Scientist: How does a helical binder cover a site where greasy strand residues lie among charged side chains and exposed backbone? The target is a Bacillaceae bifunctional adenosylcobinamide kinase/adenosylcobinamide-phosphate guanylyltransferase.

Its sequence is: MEKLMFYFITGGVRSGKSTYAETLATSLVKPLATIHYIATSVPYDEEMHKRVQLHQNQRQLQSQKYTTHEVPTDISSVFSSFAKGDVVLLDCLTTWLANELFTEKNSWTSLPYRKNVYQKIRATIKEVTKYPVTLIVVSNELFHDVPFSDKGTFYYQYLLGQIHQELIRFCTKAIVVEHGLPIVMKGGEND

The starting 65-residue minibinder is: MSRRERARSFFRLLVRLARALKAGDMARARRVARRIQRAYQSADQIDQDVFLTMMHNFGRIEEMV

This is the structural model for those sequences.
């Protein structure tokens, strides 16, 4: 049983990680397959992303298919659209976790709720890897500001750290991007 | 070497990377990045967890240099 390709890409807010991930997706997608861009952030960032991808596709003069899915929390809703050779680019885990954890008023104060959020994200990512697609997940660096007087921020960073550690162990390649410099942490070569 | 010593050694590599990036010395940054990659890939799981935590807090290290 061949392990499917799962790229985990992290870096700072202005590190170039999203640009790196978009370029990687274009290089990995099969000629007649689709890049599925899963946007968990606000539409404004997605709109800028769409314009960049449109220009890149037009310049390539190829029938490279690109589909944007605006799914802040219900990622599994788009799985039926995945086909062999597709690339799934999830941008980003950091915002996705925030959406799941903080959408409901005060729900994040419940331990069972926080456990459910962790398991939902973990299970969703593992489910994608059962499809005949390449998965690319983008995430930010851990928030390391202050020892928390704010429990919400503490639980968020704790959960994000746990998810990052699990995804690094599960992924095929892990790459940290800083100042546009990709550093391959797992999976070796090609960079 | 102890785990603490290995963690300190890895931290120093991250400081070197931060200094090279701040200076715009990309040739040096790439050389240090390769050392970081080798150190991470040769480490056991316990060390890797510690090293990854440091990597994911790189912004903090940049503030120090």
């Amino acid at each position: 049983m061949e392990k499917l390709m799962f790229y985990f890409i992290t870096g700072g807010v202005r590190s170039g990680k999203s640009t790196y991930a978009e370029t990687l997706a274009t290089s990995l997608v099969k000629p007649l397959a689709t890049i599925h861009y899963i946007a968990t952030s606000v539409p404004y960032d997605e709109e800028m992303h769409k314009r960049v991808q449109l220009h890149q596709n037009q310049r390539q003069l190829q029938s490279q298919k690109y589909t944007t899915h605006e799914v802040p929390t219900d990622i599994s809703s788009v799985f039926s659209s995945f086909a062999k050779g597709d690339v799934v680019l999830l941008d980003c885990l950091t915002t996705w976790l925030a959406n799941e954890l903080f959408t409901e008023k005060n729900s994040w104060t419940s331990l069972p709720y926080r456990k459910n959020v962790y398991q939902k994200i973990r299970a969703t990512i593992k489910e994608v890897t059962k499809y005949p697609v390449t998965l690319i997940v983008v995430s930010n660096e851990l928030f390391h500001d202050v020892p928390f007087s704010d429990k919400g921020t503490f639980y968020y960073q704790y959960l994000l750290g746990q998810i990052h550690q699990e995804l690094i162990r599960f992924c095929t390649k892990a790459i940290v991007v800083e100042h546009g410099l990709p550093i391959v942490m797992k999976g070796g070569e090609n960079d | 070497m102890s785990r603490r010593e290995r963690a300190r050694s890895f931290f120093r590599l991250l400081v070197r990377l931060a200094r090279a990036l701040k200076a715009g010395d990309m040739a040096r940054a790439r050389r240090v990045a390769r050392r970081i990659q080798r150190a991470y890939q040769s480490a056991d799981q316990i060390d890797q967890d510690v090293f990854l935590t440091m990597m994911h807090n790189f912004g903090r290290i940049e503030e120090m240099v």

Colleague: It has to bury nonpolar surface without stranding polar groups. Every structure and verdict here comes from prediction, not from measured affinity. Each mutant is built on the incumbent, the best design so far, and compared with it.

Scientist: What does Phe10Leu/Ala33Ser do to the binder?

Colleague: Phe10, in helix 1, grazes target Met185, and Ala33, in helix 2, rests on target Ile183. The predicted loss is large, with no reliable placement of the binder. A hydroxyl may suit isoleucine poorly, but either mutation could be responsible.

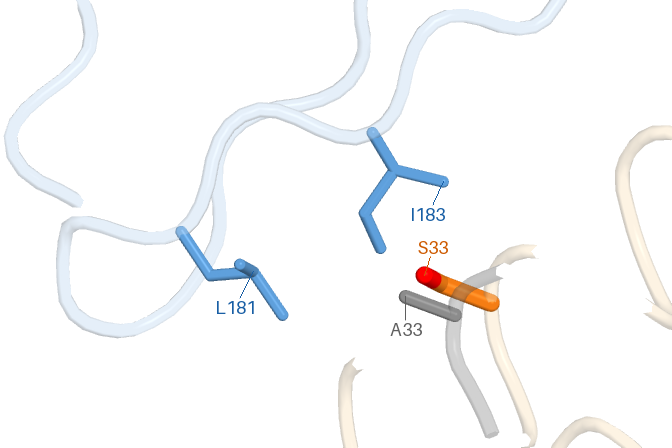
Ala33Ser near target Leu181 and Ile183, with the old side chain gray, the new one orange and target residues blue. Here and below, any dashes link polar atoms that lie close in one sampled model; the text follows the consensus of the predictions, so the two can differ.

Scientist: And Gln37Asn?

Colleague: Gln37, in helix 2, lies against target Val184. This mutant scores far below the incumbent and has no convincing bound arrangement. Asparagine keeps the amide but is one methylene shorter, so reach probably matters.

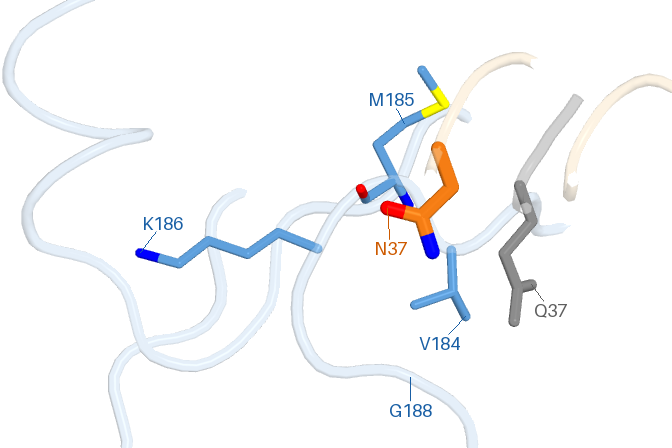
Gln37Asn beside target Val184, Met185 and Lys186.

Scientist: What about Leu52Phe?

Colleague: Leu52, in helix 3, touches target Gln165 and Ile168. The modelled interface improves, and Phe52 is kept. The ring meets target His164 and Ile168, while binder Thr53 gains a hydrogen bond to Gln165. The larger hydrophobe plausibly fills this space better.

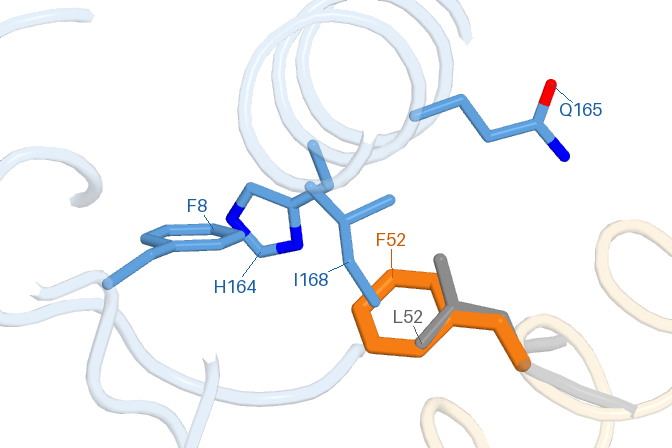
Leu52Phe among target Phe8, His164, Gln165 and Ile168.

Scientist: How does Gln45Glu/His56Leu/Met64Arg fare?

Colleague: All lie in helix 3. Gln45 skims target Arg169, and Met64 has no stable partner. His56 touches target Glu141, Leu142 and His164, hydrogen-bonding to His164 and the Leu142 backbone. Predicted binding is improved, so all three carry forward. Leu56 sits against target Thr10 and His164, while positions 45 and 64 gain no contacts. Binder Phe52 trades His164 for target Ala174, Val176 and Met185, and the Thr53 bond disappears. Better nonpolar packing may outweigh the lost hydrogen bonds, though no mutation earns the credit alone.

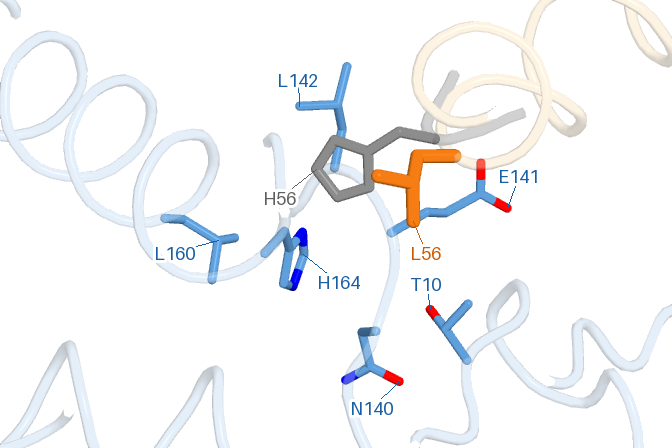
His56Leu near target Thr10, Glu141, Leu142 and His164.

Scientist: What happens with Tyr40Asp?

Colleague: Tyr40, in helix 2, covers target Met185. The modelled interface deteriorates sharply, leaving the binder's position uncertain. A short carboxylate is probably a poor substitute for a ring against methionine.

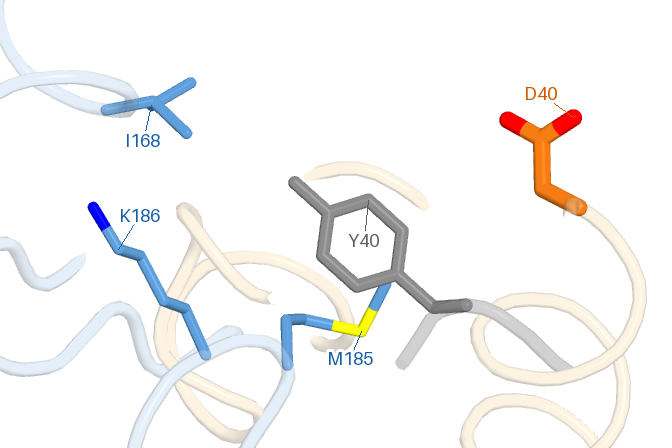
Tyr40Asp, laid onto the earlier design's pose, near target Ile168, Met185 and Lys186.

Scientist: And Leu21Ala/Glu45Pro?

Colleague: Leu21, in helix 1, meets target His179, and Glu45 brushes target Arg169. The result is a large predicted loss. Ala21 still reaches His179, but Pro45 has no lasting contact. Despite new contacts elsewhere, binder Asp49 loses its salt bridge to Arg169, and binder Ile36 moves from target Met185 to Ile183. Proline might disturb helix 3, though the smaller alanine could also shift the fit.

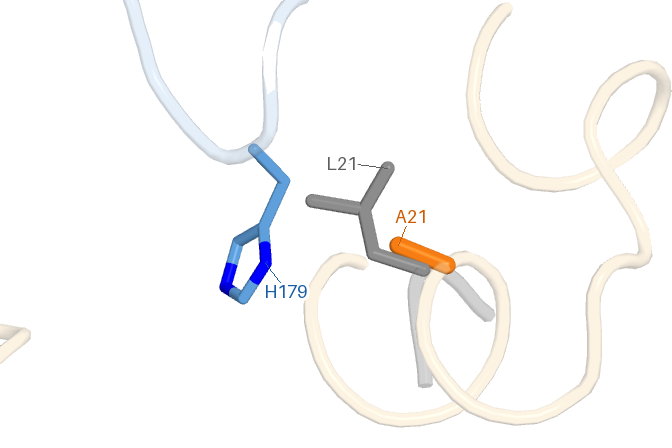
Leu21Ala beside target His179, with the old binder laid onto the new pose.

Scientist: What does Gly59His do?

Colleague: Gly59, in helix 3, hydrogen-bonds through its backbone to target Glu141. Predicted binding is greatly reduced. His59 presses against Glu141 instead, and binder Gln37 and Gln41 lose hydrogen bonds to the target backbone at Val184 and Gly187. A side chain here may prevent close approach.

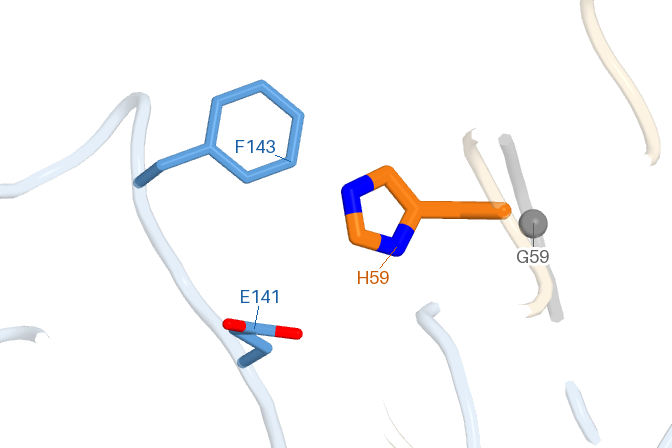
Gly59His beside target Glu141 and Phe143.

Scientist: How about Leu21Lys/Gly59Val?

Colleague: Leu21 contacts target His179, and Gly59 bonds to target Glu141. The pair scores far below the incumbent, and no trustworthy complex emerges. Crowding at 59 would fit again, but lysine's added charge cannot be excluded.

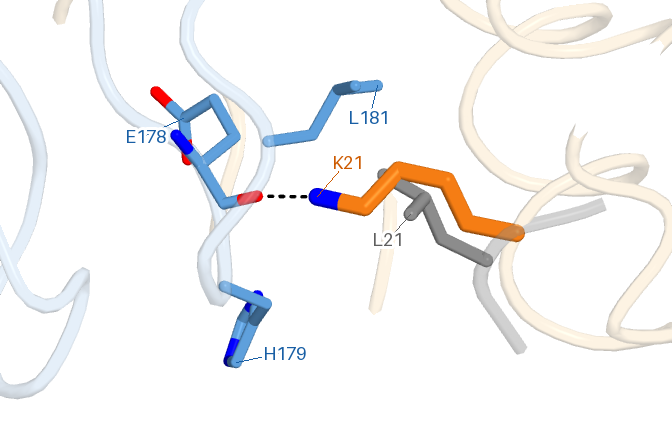
Leu21Lys near target Glu178, His179 and Leu181.

Scientist: And Leu21Phe?

Colleague: The leucine leans on target His179. Replacing it gives a predicted loss. Phe21 spreads across target Glu178, His179 and Leu181, yet binder Gln37 and Gln41 lose their bonds to the target backbone. The ring may gain local contact at the cost of displacing helix 2.

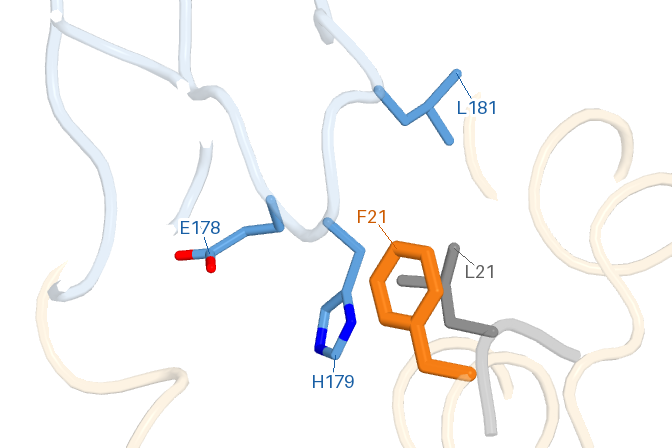
Leu21Phe near target Glu178, His179 and Leu181.

Scientist: What comes of Ala29Ile/Phe52Lys/Leu56Met?

Colleague: Ala29, in helix 2, grazes target Leu181. Phe52 touches target Thr10, Ile168, Ala174, Val176 and Met185, and Leu56 meets Thr10 and His164. The modelled interface deteriorates severely, with no dependable docking. Burying lysine in that largely nonpolar patch is a likely cost, although it is not tested alone.

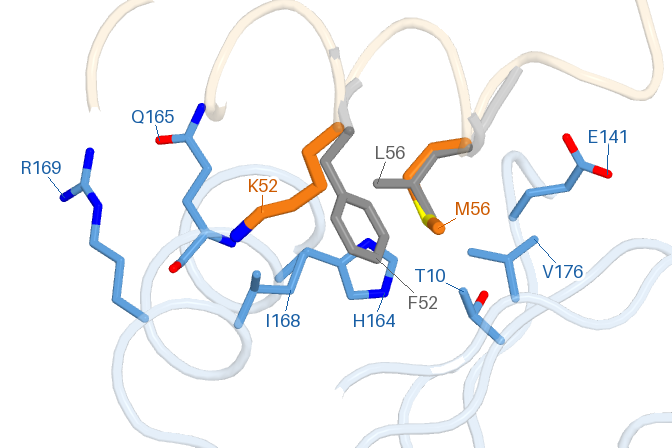
Leu56Met and Phe52Lys, laid onto the earlier design's pose, near target Thr10, His164, Ile168 and Val176.

Scientist: What about Ala7Arg/Leu14Ala?

Colleague: Neither helix 1 residue touches the target consistently. This mutant scores above the incumbent and replaces it. The new residues make no steady contact either, so contacts do not explain the predicted gain.

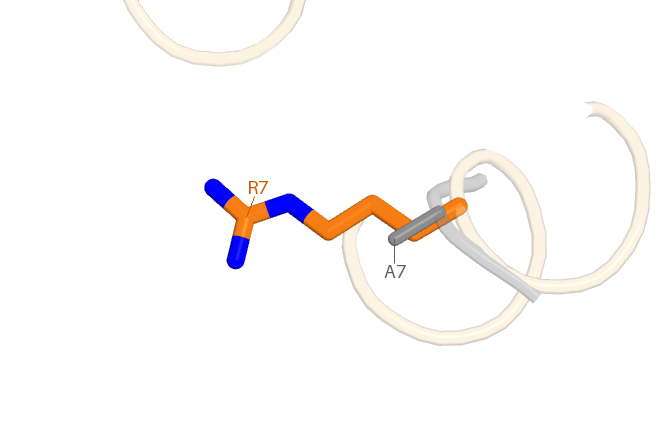
Ala7Arg, with no target residue close enough to draw.

Scientist: And Tyr40Glu/Phe52Met/Met55Val?

Colleague: All three original residues touch target Met185. Tyr40 also meets target Lys186, Met55 in helix 3 meets target Val176, and Phe52 reaches target Phe8, Ile168, Ala174 and Val176. Predicted binding falls steeply, and the binder cannot be placed with confidence. Stripping so much cover from Met185 may be the cause.

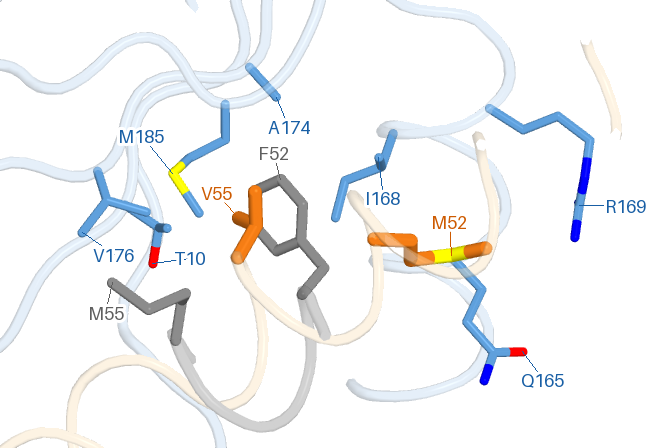
Phe52Met and Met55Val near target Ile168, Ala174, Val176 and Met185.

Scientist: How does Ala29Pro/Ile36Phe do?

Colleague: In helix 2, Ala29 skims target Leu181 and Ile36 rests on target Met185. There is a large predicted loss. Pro29 still skims Leu181, Phe36 only brushes Met185, and binder Gln37 and Gln41 lose their bonds to the target backbone. Either a proline kink or the ring's bulk could unseat the helix.

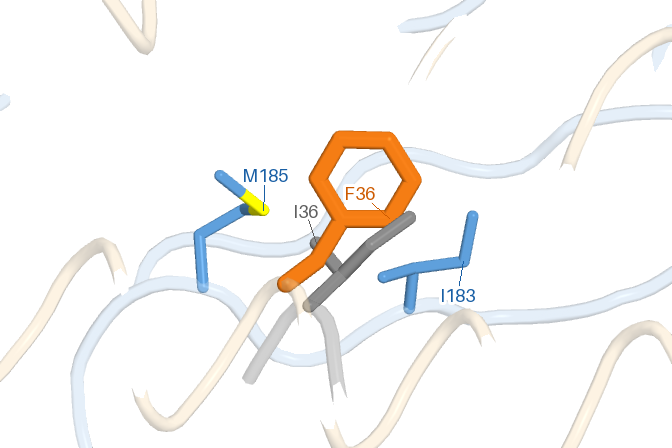
Ile36Phe beside target Ile183 and Met185.

Scientist: What does Met55Val do alone?

Colleague: Met55 spans target Val176 and Met185. Predicted binding is reduced. Val55 keeps only Val176, presumably being too short to reach both. The loss is smaller than in the triple mutant containing it, suggesting that the changes at 40 or 52 also matter there.

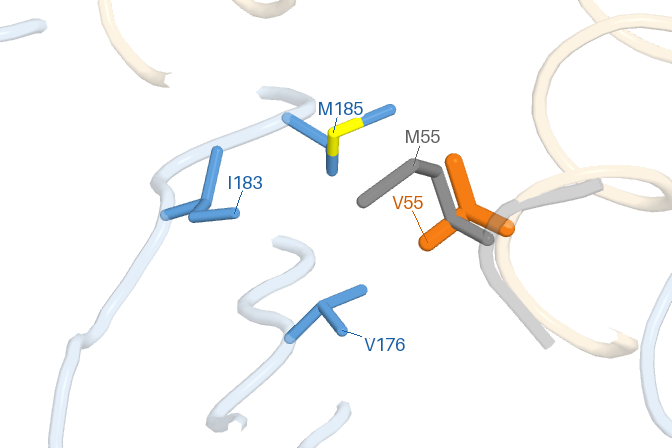
Met55Val near target Val176, Ile183 and Met185.

Scientist: And Asp49Phe/Phe58Asn?

Colleague: In helix 3, Asp49 forms a salt bridge with target Arg169, and Phe58 lies against target Glu178. The mutant scores far below the incumbent. Phe49 instead touches target Gly161 and Gln165, Asn58 finds no steady partner, and binder Glu62 loses its hydrogen bond to target His179. Losing the charge pair, the ring contact or both could loosen the helix.

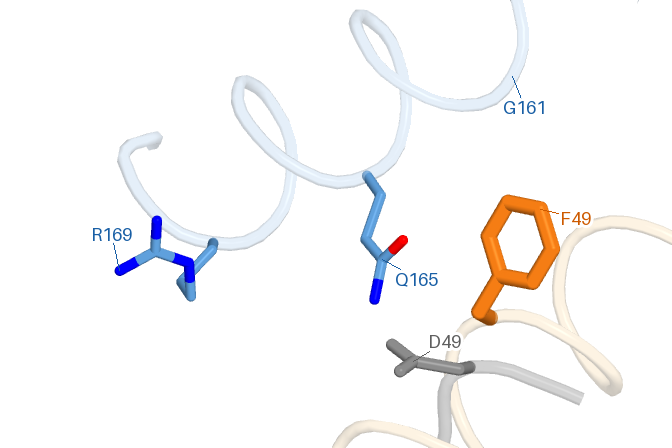
Asp49Phe near target Gly161, Gln165 and Arg169.

Scientist: What about Gln41Met/Asp49Gln/Glu62Arg?

Colleague: Gln41, in helix 2, now hydrogen-bonds to the target's Met185 backbone, and Asp49 pairs with target Arg169. Glu62, in helix 3, bonds to target His179 but sits near the like-charged target Glu178. The modelled interface deteriorates. Arg62 gains a salt bridge to Glu178 and touches His179 without the hydrogen bond, Met41 merely grazes target Met185 through Gly187, and Gln49 exchanges its bridge for contact with target Gln165. The new charge pair apparently cannot repay those losses.

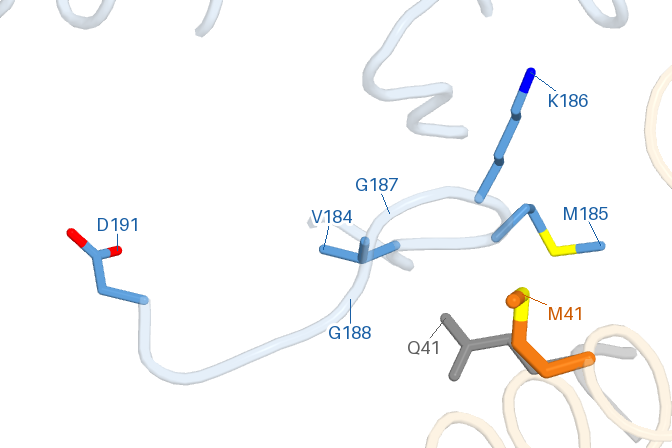
Gln41Met near target Val184, Met185, Lys186 and Gly187.

Scientist: Which design is best overall?

Colleague: The one carrying Ala7Arg/Leu14Ala/Gln45Glu/Leu52Phe/His56Leu/Met64Arg, which scores far above the start and has a confidently predicted interface.

Its sequence is: MSRRERRRSFFRLAVRLARALKAGDMARARRVARRIQRAYQSADEIDQDVFFTMMLNFGRIEERV

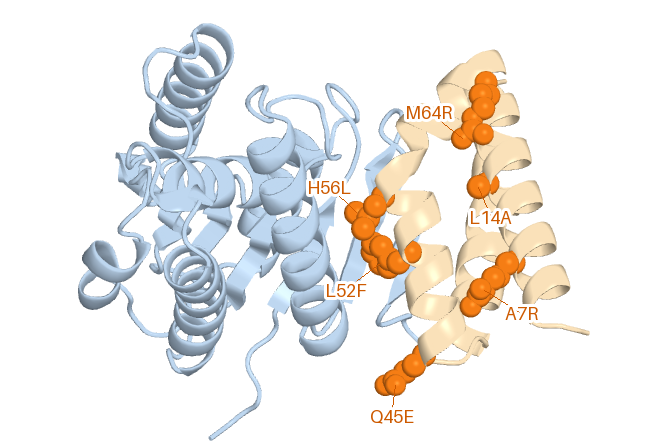
The final complex, with the target pale blue, the binder pale orange and side chains that differ from the start as orange spheres.

Scientist: So what does this target want from a binder?

Colleague: The predictions favor a nonpolar center, with an aromatic ring at binder position 52 against target Phe8, Ile168, Ala174, Val176 and Met185. A long methionine at 55, tyrosine at 40 and isoleucine at 36 surround Met185. Leucine at 56 appears suitable, though it arrives with other mutations.

Around that center, they favor binder Gln37 and Gln41 reaching the target backbone, Asp49 paired with target Arg169, leucine at 21 against target His179, and glycine at 59 near target Glu141.

They disfavor shortening 37 or 55, enlarging 21 or 59, and putting an acid at 40. Lysine at 52 and prolines in the contacting helices also look risky, though only combined mutants test them. Extra contacts are no guarantee of a predicted gain when the hydrogen bonds to the target backbone give way.